# Mutating a nanobody against mycobacterial LprC

The target was lipoprotein LprC from Mycobacterium: MTTDILAKTVGADPLDIQSTFVGAICRWQAANPAGLIDITRFWFEQGSLANERKVAEGLKYQIESRSIAGVQSIVMRPNDPNGSCGVASDAAGVVGWWVNPQAPGIDACAQAIKLMELTLSTNS

The starting nanobody, numbered sequentially like the target: QVQLQESGGGLVQAGGSLRLSCAVSGITISAAWMYWYRQAPGKQRELVAIINIYGYIEYADSAKGRFTISRDNTKNTVYLQMDNLKPEDTAVYYCNALDPFRDYWGQGTQVTVSS

Computed backbone of the complex, before any changes:
């Protein structure tokens, strides 16, 4: 995932993105006209979609099952006025994306799903 | 109102240990991605350790084997145990919380490691 592709996906200026990559976790802090967005990708080879579902259920997120690029996935919606959204997919363990807008006005689920589609399509 | 209050910094000789604490109020740490960052003078802020809502823990290469992140959900507190400290660990250490709603930062605590 390049900074340019990520910026285009979430409607941010690539010059205004701060990124940090540590082990299995990548974090981007981006700005777009609606405000700041925190974006996180994780890929845990020893993780599972069942664990991600269990945690999301414990936090009382709304969970929707979905196939993304042919991969079994879940969409997770906390009750966030800003519309934060997460997606996790059953791919070599578990891969996930969170889009956490710091202000309302962004379709974070559409962005998280698109980021996952790009991830699963380019890293197969 | 959300507050992140770091403590436990100070002056220590190389090879020593410190335990940093981040006491959190206003949000529940088990529902947040919790981070430790540090910033040395004249350098960019860098990520040190992560503990997330899924129970996954990650460390920067500079911290692996020497630092341990943990949390106590009953005290709503995140810890960074720092062992075998080196002069290059000298920095202001920041607690950062990303919950589903907001990104919150503490004020920082100074860690100074003398040789």
């Amino acid at each position: 995932m390049t900074t340019d592709i990520l910026a285009k996906t979430v409607g941010a200026d690539p010059l205004d993105i701060q990124s940090t990559f540590v082990g299995a976790i990548c974090r981007w802090q981006a700005a777009n006209p609606a405000g700041l967005i925190d974006i996180t990708r994780f890929w845990f080879e020893q993780g599972s979609l069942a664990n991600e579902r269990k945690v999301a259920e414990g936090l009382k997120y709304q969970i929707e099952s979905r196939s993304i690029a042919g991969v079994q996935s879940i969409v997770m919606r906390p009750n966030d006025p800003n519309g934060s959204c997460g997606v996790a997919s059953d791919a070599a363990g578990v891969v996930g994306w969170w889009v956490n807008p710091q202000a309302p006005g962004i379709d974070a689920c559409a962005q998280a799903i698109k980021l996952m589609e790009l991830t699963l399509s380019t890293n197969s | 109102q959300v507050q992140l209050q770091e403590s436990g910094g100070g002056l220590v000789q190389a090879g020593g240990s410190l335990r940093l604490s981040c006491a959190v109020s206003g949000i529940t740490i088990s529902a947040a991605w919790m981070y430790w960052y540090r910033q040395a003078p004249g350098k960019q802020r860098e990520l040190v350790a992560i503990i997330n809502i899924y129970g996954y823990i990650e460390y920067a290469d500079s911290a692996k084997g020497r630092f341990t992140i943990s949390r106590d959900n009953t005290k709503n507190t995140v810890y960074l145990q720092m062992d075998n400290l080196k002069p290059e660990d000298t920095a202001v250490y920041y607690c950062n919380a990303l919950d589903p709603f907001r990104d919150y930062w503490g004020q920082g605590t100074q860690v100074t490691v003398s040789s």

All structures and binding changes here were computed, reflecting a prediction of each variant's interface rather than a measurement.

## The binding face and its loops

The first trial, Y35->K in the nanobody's CDR1, made the modelled interface deteriorate sharply. The tyrosine had rested against target R27, and with lysine the binder had no reliable placement. An aromatic ring suits an arginine's flat face, whereas another positive charge probably repels it.

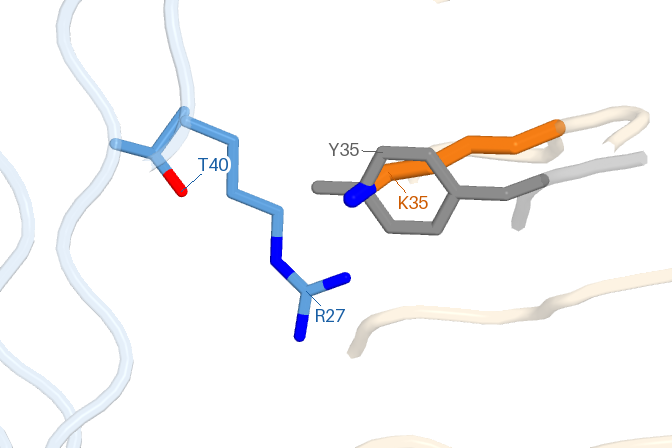
Y35->K near target R27 and T40, with the old side chain gray, the new one orange and target residues blue. Throughout, dashed lines are the polar contacts of just the one model drawn; the text counts only contacts that most of the models share.

Y35->F, Y54->L and R102->K came next, and the modelled interface again deteriorated badly, leaving the binding geometry uncertain. Besides losing the hydroxyl at 35, this variant gave up CDR2's Y54, which had contacted target F42, E52 and V55 and hydrogen-bonded to W98. R102 in CDR3 had been peripheral, making the tyrosines likelier suspects.

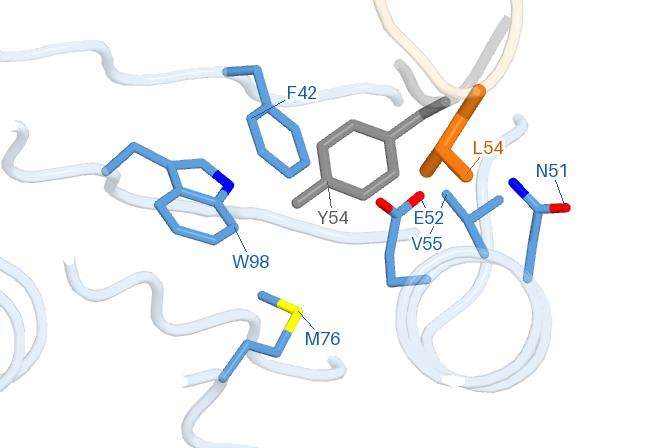
Y54->L, overlaid on the earlier pose, among target F42, E52, V55 and W98.

With Y56->V in CDR2 plus F101->R and D103->T in CDR3, the modelled interface improved, giving a new running best. V56 still met target F44, while Y54 gained contact with F44 and took over the hydrogen bond to E52. R101 kept a backbone bond to target N82 but lost phenylalanine's packing on N79, D80 and P81. T103 replaced a salt bridge to target R27 with a hydrogen bond and removed a negative charge beside D38. The individual contributions were not separated.

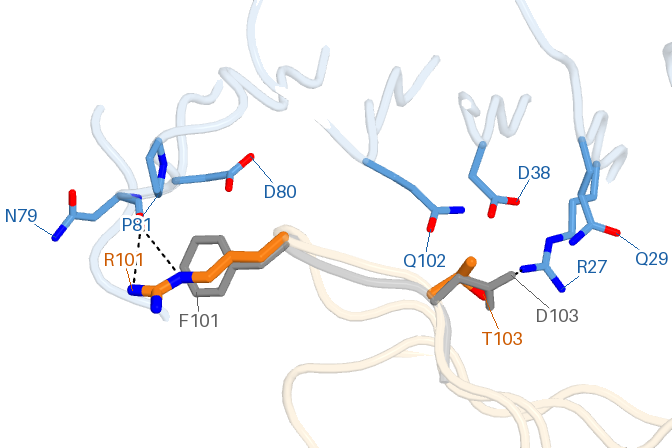
F101->R and D103->T with target R27, D38, N79, D80 and P81.

Pairing E58->I with N96->W brought a large deterioration of the modelled interface, and no dependable pose. E58 in CDR2 had hydrogen-bonded to the backbone of target A24, and N96 in CDR3 to R27. Isoleucine cannot make such a side-chain bond, and tryptophan may have been too bulky.

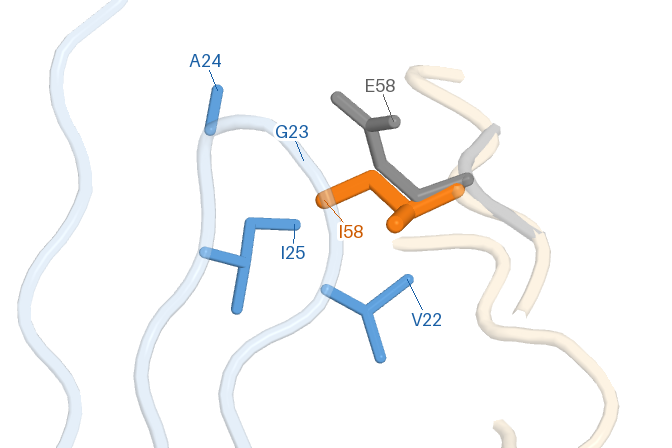
E58->I, overlaid on the earlier pose, beside target V22, G23, A24 and I25.

The modelled interface improved greatly on adding S30->R and R102->G, and both were carried forward. In CDR1, R30 just reached target L59, where serine had made no lasting contact. G102 gave up arginine's faint contacts with target N82 and Q102. Glycine may have eased the CDR3 backbone, but the contacts hardly explain so large a gain.

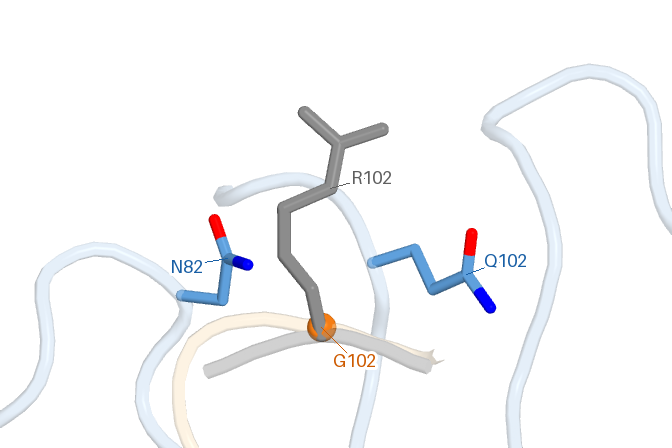
R102->G near target N82 and Q102.

## The edges of the site

Y59->H in CDR2 left the modelled interface essentially unchanged and was not kept. Either ring only grazed target V22, so little seemed to depend on the difference.

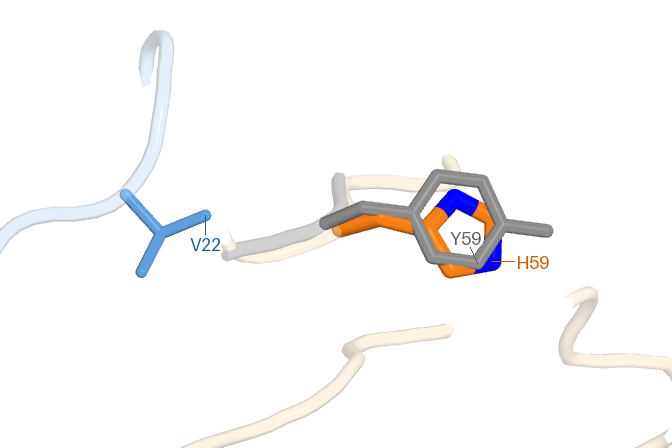
Y59->H beside target V22.

Under Y35->A and P100->S, the modelled interface deteriorated severely and the pose became uncertain. Alanine removed the ring against target R27. P100 in CDR3 had leaned on target P78 and D80 and made a backbone bond to S84, and serine may have loosened that loop.

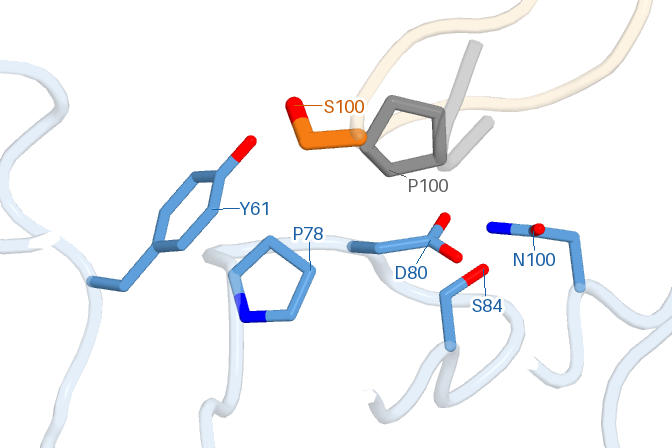
P100->S near target P78, D80 and S84.

The CDR3 mutations D99->L and T103->R caused another steep deterioration of the modelled interface, with no convincing placement. D99 had only brushed target N100, but T103 in the running best hydrogen-bonded to target D38 and Q102. A long, positive arginine there may have been unwelcome so near target R27.

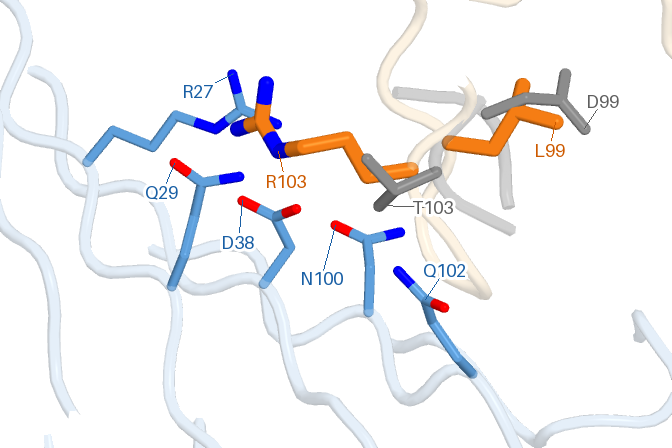
T103->R and D99->L, overlaid on the earlier pose, near target R27, D38, N100 and Q102.

Reverting with V56->Y and T103->D held the modelled interface about level, so the running best stood. Y56 regained its bond to target E52, while Y54 lost F44. D103 recovered the salt bridge to target R27, along with the unfavorable proximity to D38. These trades apparently balanced, hinting that F101->R mattered in the earlier gain, although the background had since changed.

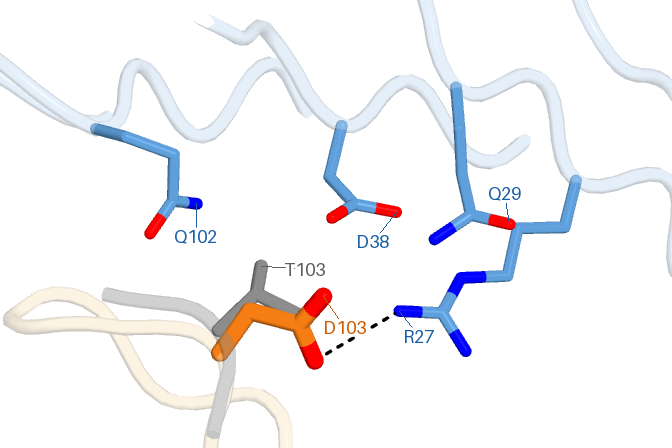
T103->D among target R27, Q29, D38 and Q102.

When N52->D, V56->T and T103->I were combined, the modelled interface deteriorated heavily and lost its defined pose. The CDR2 mutations put a charge near target I25 and F44 and a hydroxyl against F44, both plausibly poor matches for a hydrophobic surface. Isoleucine also lacked the hydroxyl that T103 could offer target D38 and Q102.

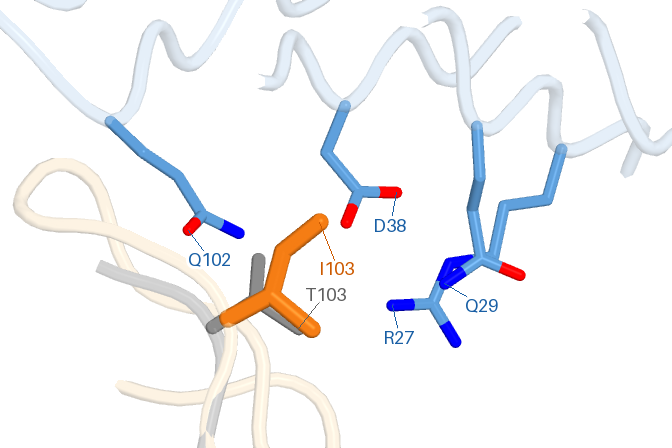
T103->I, overlaid on the earlier pose, near target R27, D38 and Q102.

## Beside the target helix and sheet

A31->F alone, in CDR1, made the modelled interface deteriorate greatly. Alanine had lightly touched target L59 and Y61. Phenylalanine packed against L59, but binder T103 lost its bonds to target D38 and Q102. The larger ring may have shifted the binder, gaining a local contact at the cost of distant ones.

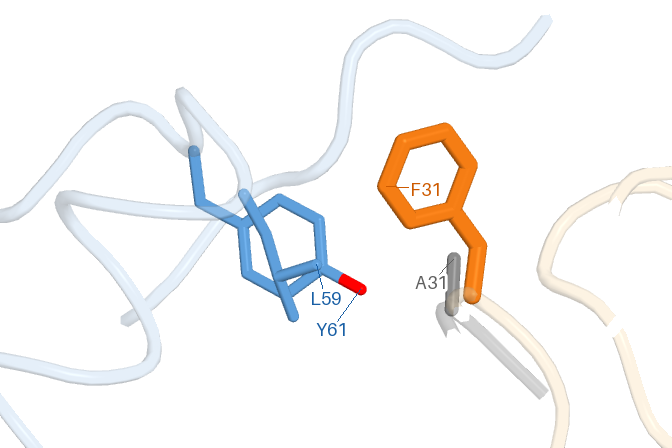
A31->F beside target L59 and Y61.

Another single mutation, N52->T, improved the modelled interface and joined the running best. Asparagine had skimmed target I25 and F44, and threonine skimmed only I25. No new contact explains the gain, though a compact, less polar side chain may suit this hydrophobic neighborhood.

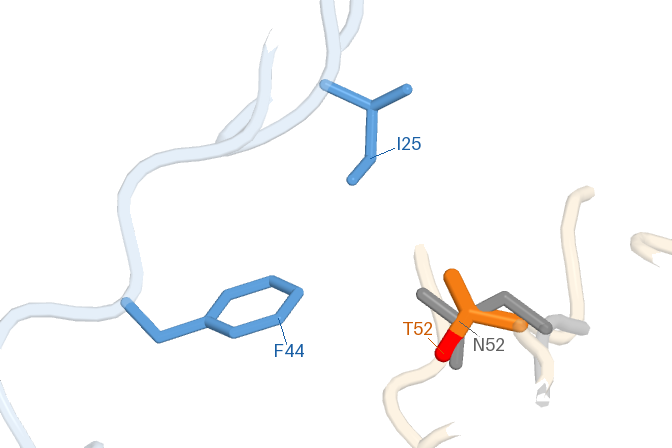
N52->T near target I25 and F44.

After I53->V and Y54->M in CDR2, the modelled interface deteriorated. Position 53 kept its light contact with target V55 and L59. M54 lay against target N51, E52 and V55, but lost tyrosine's packing on F42 and F44 and its hydrogen bonds to E52 and W98, the likelier cause.

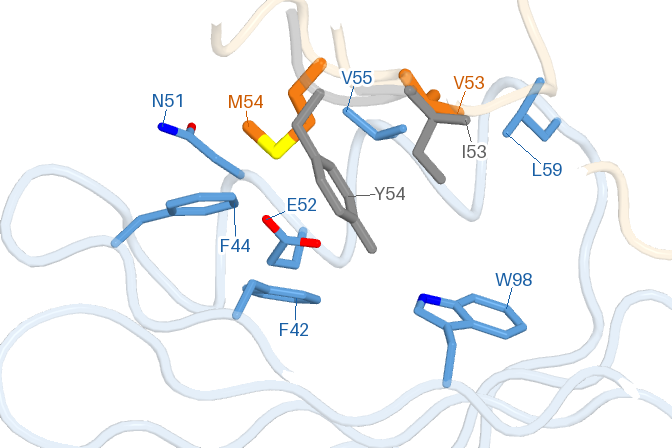
Y54->M and I53->V among target F42, F44, E52, V55, L59 and W98.

## The CDR3 tip and the central face

A trial of T52->N, Y59->I and P100->L ended in a large deterioration of the modelled interface. I59 remained marginal at target V22, while L100 kept proline's contacts and added target Y61. Undoing the favorable threonine probably cost something, and losing proline's rigidity may have too.

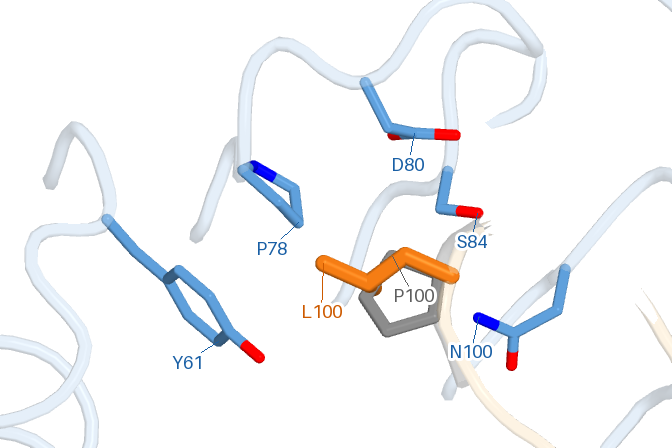
P100->L with target Y61, P78, D80 and S84.

For V56->T, Y59->D and P100->S, the modelled interface also deteriorated sharply. T56 still met target F44, D59 grazed V22, and S100 retained the contacts with P78, D80 and S84. The contacts therefore do not explain the drop, though added polarity beside hydrophobic residues or a looser CDR3 could.

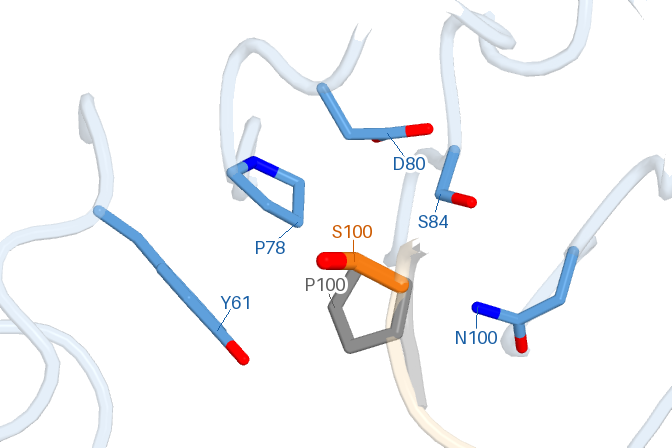
P100->S beside target P78, D80 and S84.

Y54->W, P100->V and R101->T together made the modelled interface deteriorate by a wide margin. W54 preserved the packing and the bond to target E52, but not the bond to W98. V100 kept proline's contacts, while T101 lost the backbone bond to target N82. Either missing bond could have contributed.

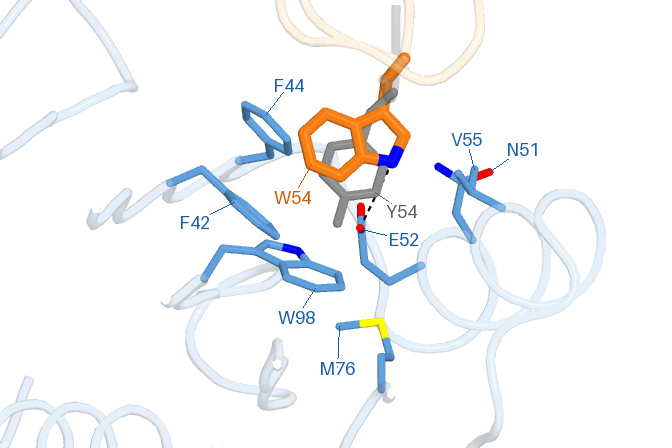
Y54->W among target F42, F44, E52, V55 and W98.

With Y35->R, I50->L and D99->N, the modelled interface deteriorated drastically and no trustworthy pose emerged. Arginine, like lysine earlier, probably set a positive charge against target R27. The other mutations reshaped the CDR2 side chain resting on target I25 and neutralized one at the fringe of target N100.

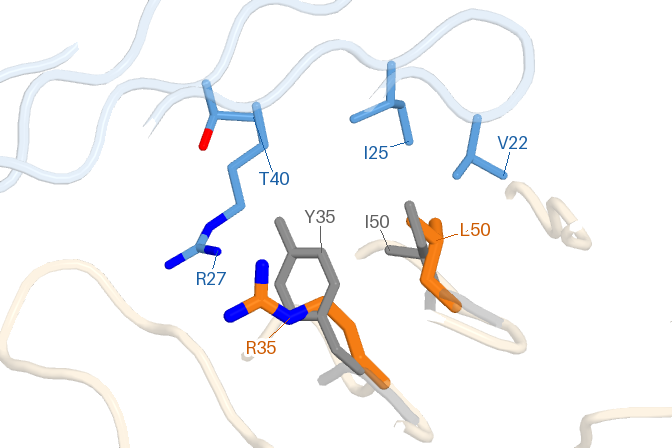
Y35->R and I50->L near target V22, I25, R27 and T40.

W33->S and E58->V produced a severe deterioration of the modelled interface. W33 in CDR1 had covered target I25, T40 and F42, whereas serine made no lasting contact. V58 met target V22 but lost glutamate's contact with G23 and its backbone bond to A24. That small hydrophobic gain apparently could not offset the losses.

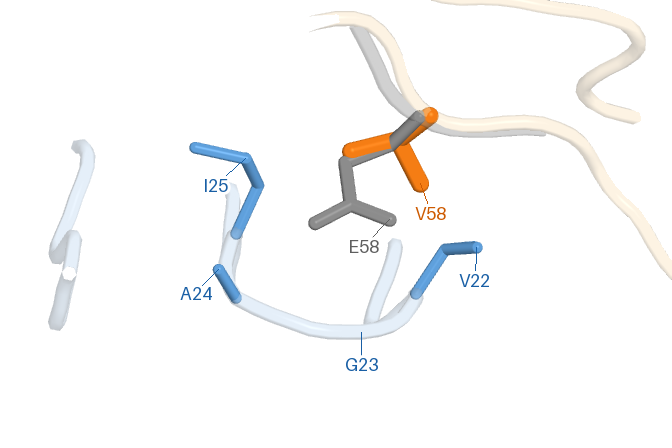
E58->V along target V22, G23, A24 and I25.

## The whole interface

The overall best carried S30->R, N52->T, Y56->V, F101->R, R102->G and D103->T. Its modelled interface was confidently placed and greatly improved over the start.

Its sequence: QVQLQESGGGLVQAGGSLRLSCAVSGITIRAAWMYWYRQAPGKQRELVAIITIYGVIEYADSAKGRFTISRDNTKNTVYLQMDNLKPEDTAVYYCNALDPRGTYWGQGTQVTVSS

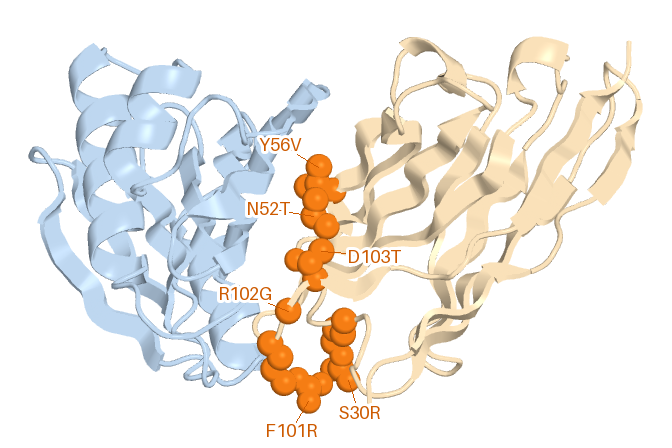
The final complex, with the target pale blue, the binder pale orange and the mutated side chains as orange spheres.

The predictions favor an aromatic core. Binder W33 covers target I25, T40 and F42, while Y54 packs on F42, F44 and V55 and hydrogen-bonds to E52 and W98. Target R27 is met by the ring of binder Y35 and hydrogen bonds from Y37 and N96. Every variant replacing W33, Y35 or Y54 fared worse, though only Y35->K was tested alone.

Around that core, the predictions favor hydrophobic binder residues L47, I50 and V56 against target T20, V22, I25 and F44, threonine at binder 52, and E58 bonding to the target's A24 backbone. In CDR3, they favor L98 against target D38 and N100, proline at 100 beside target P78, and R101 with its backbone bond to target N82. Threonine at 103 suits target D38 and Q102, though aspartate did about as well when paired with Y56. R30 and G102 helped as a pair.

The predictions argue against positive charge at binder 35 and bulk at 31 and, less certainly, against arginine or isoleucine at 103 and extra polarity facing target F44.